The starting design is a 91-residue minibinder that lays two helices across a largely hydrophobic patch of its target, a DUF4166 domain-containing protein from Xanthomonadales. All structures and binding effects described here come from computation rather than measurement.

Target: MSACPADTSHPAVAATAAAPGLYRQVLGPRYDLLSARLRALHGRQGLRAYRGEVVAERGRSWLSRLCAWAARLPPAYAGAIEVEIAGDAASERWTRRFAGHAMPSRLWAQDGLLCERLGRVHFGFALDVEDGALAWRVERVRALGLALPARWFSGVRATESEQDGRYRFDVRAALPLAGLLVHYRGWLDVD

Starting design: GPDLERALRRFLRLFKAAMRELIRRLERRRRRARNANPDDPDAFAELTEVRKAAIPLVFIFFAIAFKRFLDDFPDRRRRRRRHHRHRRRRR

The two are predicted to dock like this:
Amino acid sequence: MSACPADTSHPAVAATAAAPGLYRQVLGPRYDLLSARLRALHGRQGLRAYRGEVVAERGRSWLSRLCAWAARLPPAYAGAIEVEIAGDAASERWTRRFAGHAMPSRLWAQDGLLCERLGRVHFGFALDVEDGALAWRVERVRALGLALPARWFSGVRATESEQDGRYRFDVRAALPLAGLLVHYRGWLDVD
Amino acid sequence: GPDLERALRRFLRLFKAAMRELIRRLERRRRRARNANPDDPDAFAELTEVRKAAIPLVFIFFAIAFKRFLDDFPDRRRRRRRHHRHRRRRR
């Protein structure tokens, strides 16, 4: 059956050509413009875990802290991070762990977007490649069953890049008026 | 733990405080924009768009916070006690 043994019985053809991952599905030919570590990371499937370091900042206002708490965003922190990724070409589950806090999410490809469910909020991200780096821009949002204007979430952005031989991430979430909710950035050893 | 109704009233007071704080921030931005550029249509349009987004987002995030509060409140759900399941198999 093609869903079970045929797909898994293929020899480990190194290329993702036999089962393109989510990022190749969304980016198409632009996937090949990503730097080498990004292509390698997002081309893998199965269960993987990576370690690195993160610095996370929280907004200071009472309103931003309430919003961040409601969304289960991580606290301010500097130290070790672990990221576990499980999945295949159909979907991935990422669990980021630091500061005693876990941020599980589920990702899938739909309508040319990389979709991500974070708790009770569903995002559809447009992906762009700039100088080998991957940029995430909110294109679609649903929360509590309601479709919301994506422009309200323009302060939700992420960038992945390869710098100094390392995979780096930079994730920022801010809301109109409430301001910064969380900004975390760091690196992972993905080799 | 505290009575659920008392905890819910406290949570609603936090919501009112959040809405008052949001309104104060919008009014400060409005006054600054008018004082600095009273006739600048770009400044006024931007403030309007911020208000149109910020108010509904506070409602949405507070609804999310409320659902989290209910999920985490021990007495609310008559939690199926995992320690009631201490009859769980011991060797």

Binder helix 1 rests on the target's W62, L63 and L177. Helix 2 runs from the target's W152 and P176, past L66 and A70, to a charged edge at R72 and R120. Each candidate makes replacements in the running best binder and is compared with it.

## Candidate 1

Q: In binder helix 1, L14 touches the target's W62, while E21 has no steady partner. What does L14F+E21D do?

A: It comes out far ahead in the prediction and becomes the running best. F14 spreads across the target's W62, R65, L66 and W69. D21 hydrogen-bonds to the target's S61 and the backbone of W62 and L63, and also rests against L63. Binder F11 and A18 now reach the target's W69 and L66, respectively. The ring probably fills an aromatic surface while the short carboxylate caps the start of a target helix, though their shares cannot be separated.

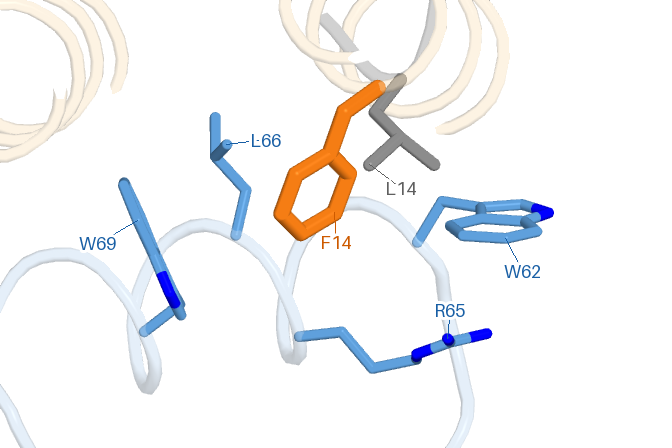
L14F beside target W62, R65, L66 and W69, with the old binder laid onto the new pose, the old side chain gray, the new one orange and target residues blue. Only one of the repeated predictions is pictured each time, with dashes for its possible hydrogen bonds; the description keeps to bonds found in a majority of the models.

## Candidate 2

Q: Binder N37 lies in a loop with no steady target contact. K67, in helix 2, touches the target's L144 and like-charged R120. How does N37A+K67D fare?

A: The prediction puts it about level, so the running best stays. A37 remains out of contact. D67 forms a salt bridge with the target's R120 but loses L144, and binder D71 switches its bridge from R120 to the target's R72. These gains and losses may cancel.

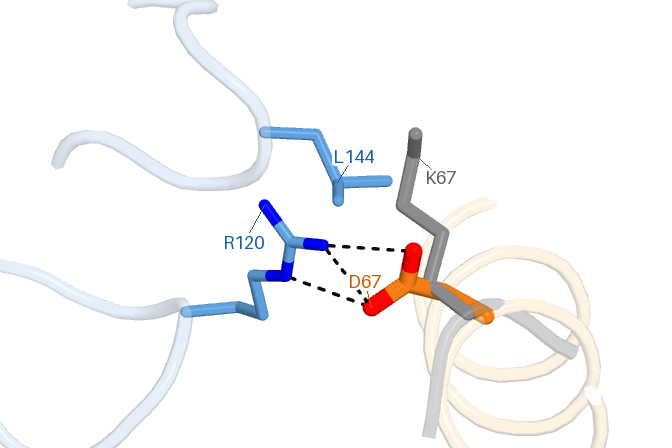
K67D with target R120 and L144.

## Candidate 3

Q: Binder L26, in helix 1, rests on the target's L177, and I60, in helix 2, on its L148. What follows from L26P+I60F?

A: This candidate comes out far behind in the prediction, with no dependable placement on the target. Proline lacks the backbone NH that a helix uses and may distort helix 1. The bulkier F60 could also crowd its site.

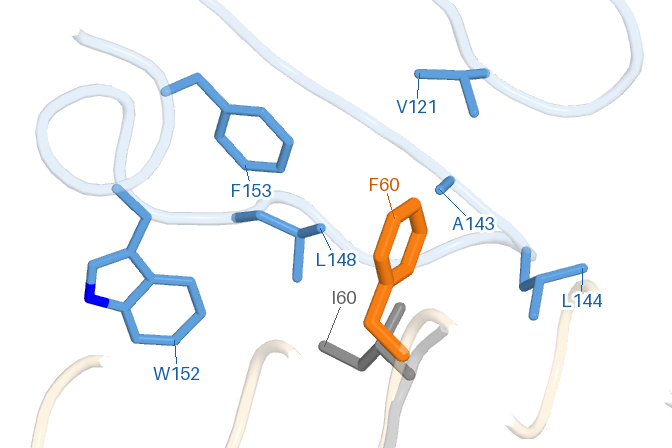
I60F with target residues including L144, L148, W152 and F153.

## Candidate 4

Q: Binder R25 lies against the target's L177, hydrogen-bonding to its backbone and to S61. Binder F61 sits among the target's C67, F153 and L175. What about R25Y+F61Y?

A: It falls far behind in the prediction, and its binding position is uncertain. Y61 would bring a hydroxyl into a greasy pocket, and Y25 would put a rigid ring where a flexible, charged chain lay. Either could be responsible.

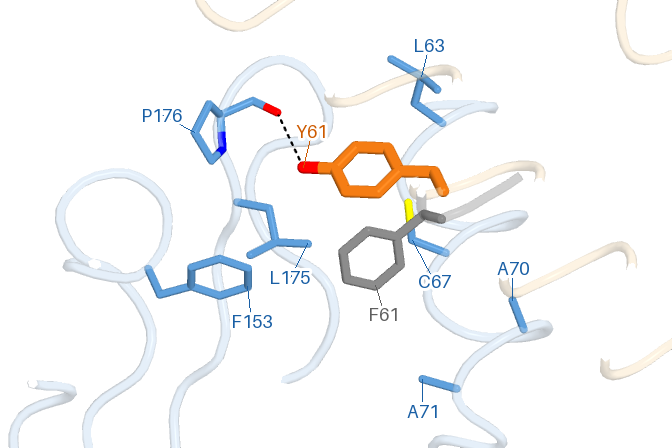
F61Y with target residues including C67, F153 and L175.

## Candidate 5

Q: Binder F14 covers the target's W62, R65, L66 and W69, and binder F62 meets its L63 and L66. Where does F14A+F62M land?

A: Behind the running best in the prediction. A14 keeps only the target's W62, M62 keeps only L66, and binder F11 loses the target's W69. Removing both rings probably leaves this hydrophobic face less well covered.

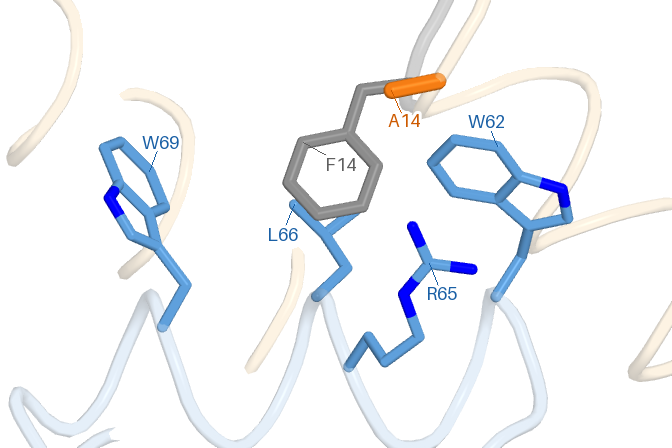
F14A with target W62, R65, L66 and W69.

## Candidate 6

Q: Binder D21 hydrogen-bonds to the target's S61 and the backbone of W62 and L63, while L26 touches its L177. What happens with D21E+L26H?

A: The pair comes out far behind in the prediction, without a reliable pose. Glutamate may be too long for the capping geometry, and histidine is a polar partner for a leucine. The starting design docked with E21, so that reversal alone may not explain the result.

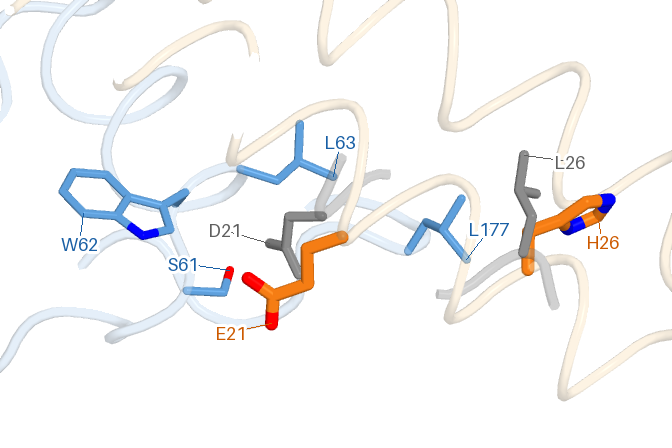
D21E+L26H beside target S61, W62, L63 and L177, with the variant laid onto the earlier design's pose.

## Candidate 7

Q: Binder F14 lies on the target's W62 to W69 stretch, F61 on its C67, F153 and L175, and I64 on its A70 and L144. Binder R68 touches the target's W69 and R72 and bonds to the W69 backbone. How does F14L+F61Y+I64L+R68D compare?

A: In the prediction it comes out far behind, and no arrangement is convincing. It gives up the ring at 14, repeats the hydroxyl at 61 and alters two more contact sites, so the cause cannot be assigned.

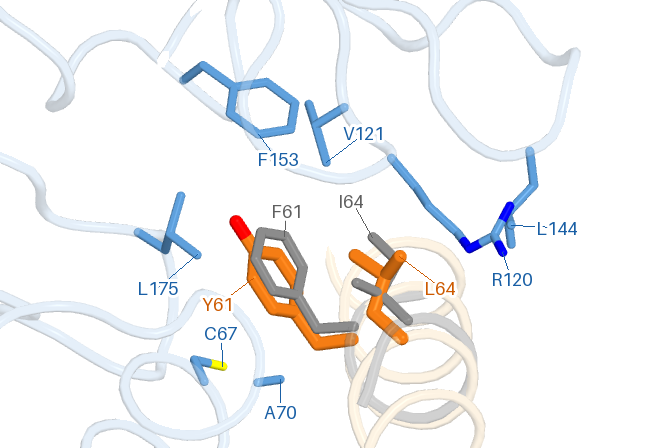
F61Y+I64L with target residues including C67, A70, L144, F153 and L175.

## Candidate 8

Q: Binder A17 touches the target's W62, and R25 bonds to its S61 and L177. In helix 2, P56 and I60 meet the target's W152 and L148, respectively. What does A17R+R25Q+P56G+I60V do?

A: It ends up far behind in the prediction. R17 and G56 only graze their tryptophans. Q25 keeps the target's L177 without the hydrogen bonds, and V60 keeps L148. Binder D21 loses its S61 bond and L63 packing, and F11 loses W69. A new salt bridge from binder E49 to target R151 apparently cannot offset this loosening.

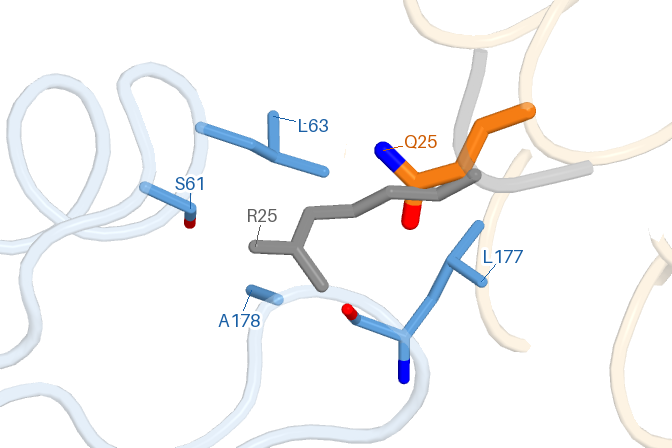
R25Q with target S61, L63, L177 and A178.

## Candidate 9

Q: Binder L22, in helix 1, touches the target's L63 and L177, and I60 touches its L148. How does L22F+I60V fare?

A: It comes out ahead in the prediction, and both replacements join the running best. F22 and V60 keep the same partners, so the contacts alone do not explain the gain. The ring may fill the space between the target's leucines more fully.

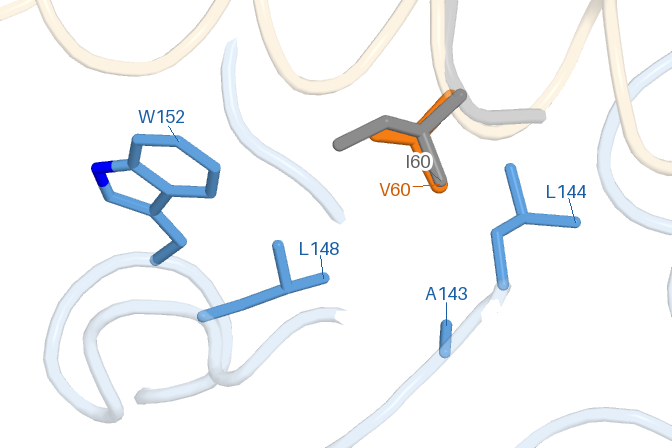
I60V with target A143, L144, L148 and W152.

## Candidate 10

Q: Binder L26 rests on the target's L177, and P56 on its W152. What follows from L26F+P56L?

A: The prediction places it far behind. F26 hardly reaches the target's L177, while L56 still meets W152. Binder A18 gains the target's W62, but A54 loses P176. The ring may fit poorly at 26, or removing proline may change a useful bend in helix 2.

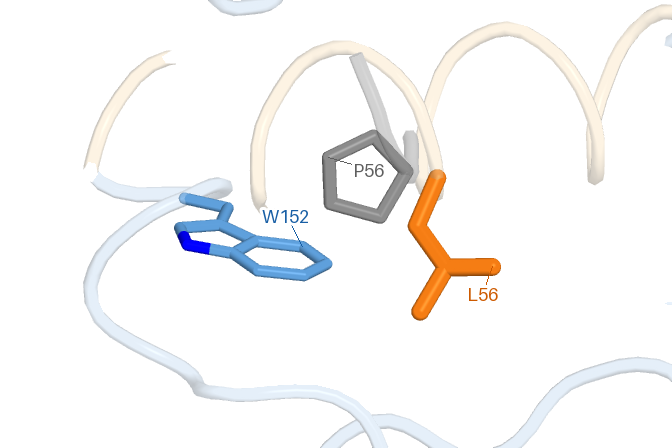
P56L with target W152.

## Candidate 11

Q: Binder I64 touches the target's A70 and L144. R68 bonds to the target's W69 backbone and lies against W69 and like-charged R72. What about I64M+R68Q?

A: It comes out roughly even in the prediction and is not kept. M64 adds the target's A71, R120 and V121. Q68 removes the charge repulsion and hydrogen-bonds to the target's R72, but loses the backbone bond. The wider reach brings no net gain, perhaps because of that trade.

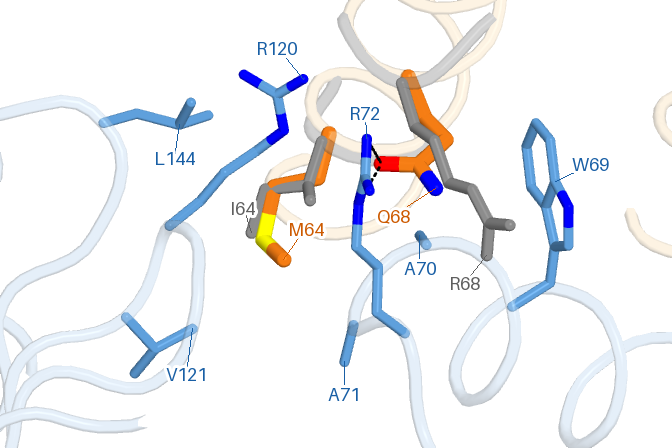
I64M+R68Q with target residues including W69, A70, R72, V121 and L144.

## Candidate 12

Q: Binder F14, D21 and R25 hold helix 1 against the target's S61 to W69 stretch and L177. Binder L57 contacts the target's W152, F153, L175 and P176. Where does F14M+D21I+R25A+L57V land?

A: Far behind in the prediction, with a shifted pose. M14, I21 and A25 have no steady partners, and the shorter V57 keeps only the target's W152 and L175. Binder K16 now meets the target's L144 and L146, and R20 meets L146. Helix 1 seems to have lost its anchors.

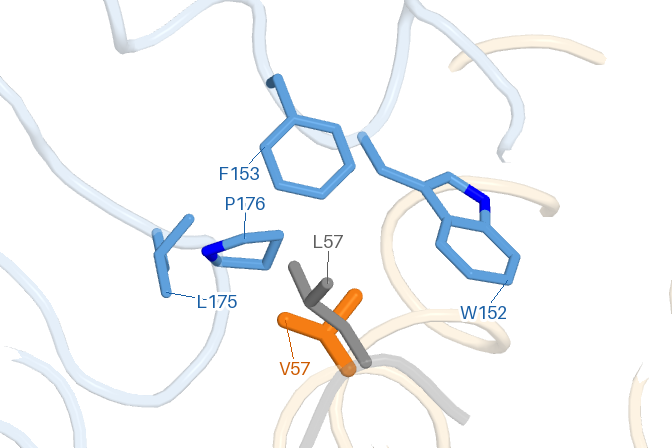
L57V with target W152, F153, L175 and P176.

## Candidate 13

Q: Binder A18 touches the target's L66, D21 bonds around its S61, F62 meets its L63 and L66, and I64 its A70 and L144. What happens with A18L+D21I+F62M+I64D?

A: No trustworthy pose emerges, and it comes out far behind in the prediction. Isoleucine cannot make the side-chain hydrogen bonds of D21, D64 would put charge against hydrophobic residues, and L18 may be too large. Any of these could contribute.

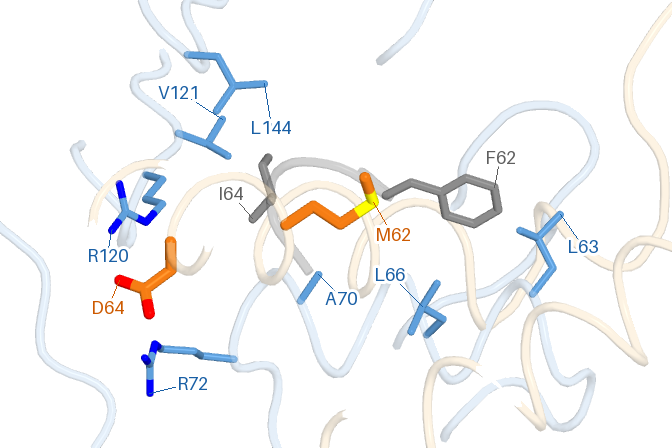
I64D+F62M beside target residues including L63, L66, A70 and L144, with the variant laid onto the earlier design's pose.

## Candidate 14

Q: In helix 2, binder K67 touches the target's R120 and L144, while F69 just brushes its W69. How does K67W+F69M compare?

A: It comes out behind in the prediction. W67 keeps only the target's R120, and M69 remains marginal. Binder A18 gains the target's W62, while F11 loses W69. Removing the like charge is not enough, possibly because the packing suffers.

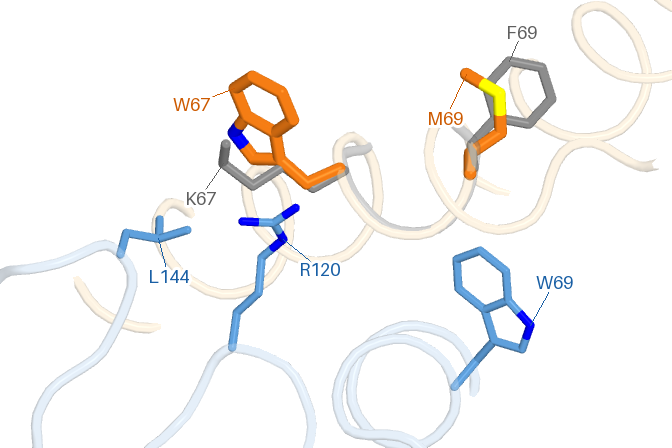
K67W+F69M with target W69, R120 and L144.

## Candidate 15

Q: Binder A18 touches the target's L66, and D21 bonds around its S61. Binder R68 meets the target's W69 and R72, and D72 forms a salt bridge with that R72. What does A18I+D21T+R68K+D72E do?

A: The candidate drops far behind in the prediction, with its placement unresolved. K68 and E72 preserve charge, so suspicion falls more on the added bulk at 18 and the lost carboxylate at 21, though neither is tested alone.

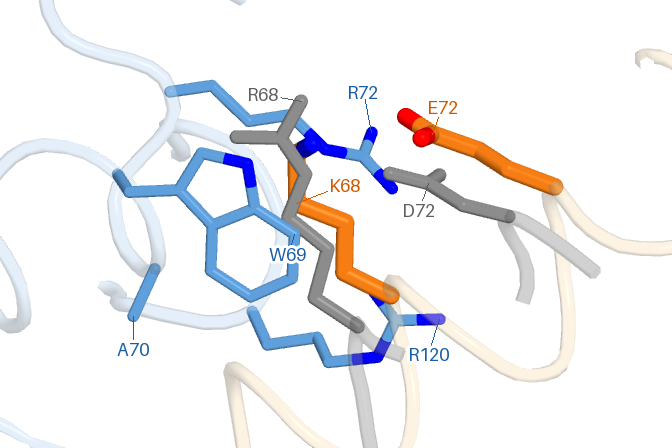
R68K+D72E with target W69, A70, R72 and R120.

## Candidate 16

Q: Binder A18 sits against the target's L66, and I64 against its A70 and L144. How does A18V+I64M fare?

A: It comes out far behind in the prediction. V18 adds the target's W62 and L63, and M64 adds A71 and V121. However, binder F14 loses the target's W69, and D21, although now touching W62, loses its S61 bond and L63 packing. Since I64M appeared in the level candidate 11, valine is the likelier cause, perhaps wedging helix 1 out of position.

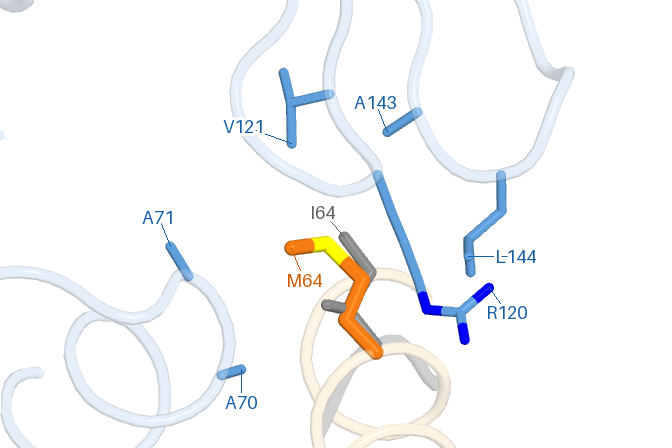
I64M with target residues including A70, A71, V121 and L144.

## Candidate 17

Q: Binder R25 bonds to the target's S61 and L177, and I64 touches its A70 and L144. In helix 2, F44 and V50 currently have no steady target contact. What follows from R25K+F44W+V50L+I64M?

A: This set comes out ahead in the prediction and becomes the running best. K25 gives up the hydrogen bonds but lies against the target's L63 and L177. L50 reaches the target's P176 and L177, M64 adds A71 and V121, and W44 stays out of contact. Binder R29, A54 and L57 lose the target's L177, P176 and L175, respectively. Broader hydrophobic packing probably outweighs these losses, but no single replacement can take the credit.

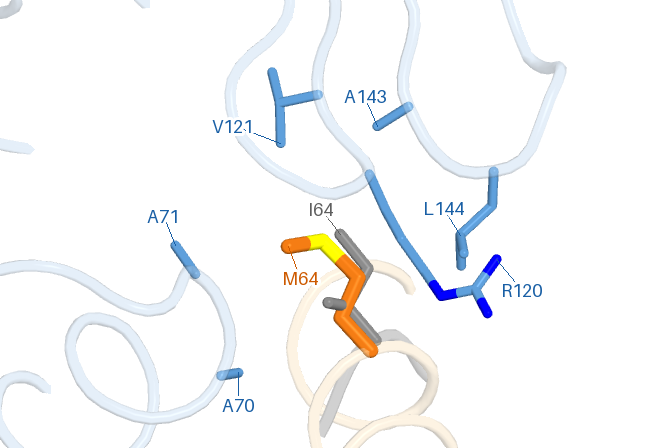
I64M with target residues including A70, A71, V121 and L144.

## The resulting design

The best design overall carries L14F+E21D+L22F+R25K+F44W+V50L+I60V+I64M. It comes out far ahead of the start in the prediction, with a confidently modelled interface.

Final design: GPDLERALRRFLRFFKAAMRDFIRKLERRRRRARNANPDDPDAWAELTELRKAAIPLVFVFFAMAFKRFLDDFPDRRRRRRRHHRHRRRRR

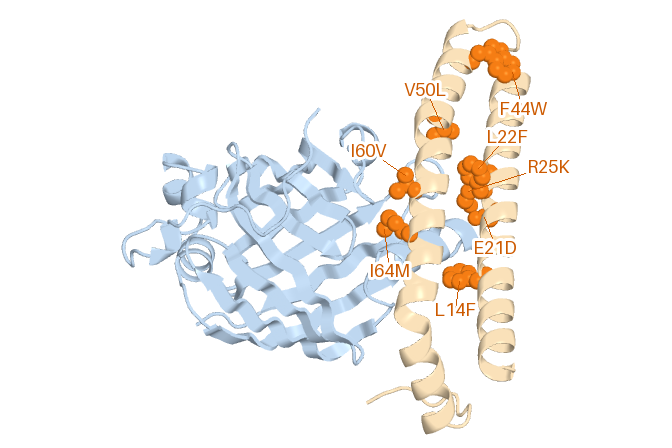
The whole final complex, with the target pale blue, the binder pale orange and side chains that differ from the start as orange spheres.

## What this target wants

On binder helix 1, the predictions favor an aromatic ring at 14 over the target's W62 to W69 face, small alanines at 17 and 18, and aspartate at 21 to bond near the target's S61. Binder F22, L26 and the long chain of K25 cover the target's L177.

On helix 2, they favor nonpolar side chains: L50, P56, L57 and F61 around the target's W152, F153 and L175 to L177, F62 on its L63 and L66, and isoleucine or methionine at 64 near its A70 and L144. Binder D71 and D72 pair with the target's R120 and R72, while removing like charges nearby brings no predicted gain.

The predictions argue against enlarging binder position 18, replacing D21, L26 or P56, and adding a hydroxyl at 61 or a charge at 64. Because every candidate combines replacements, these preferences remain inferences.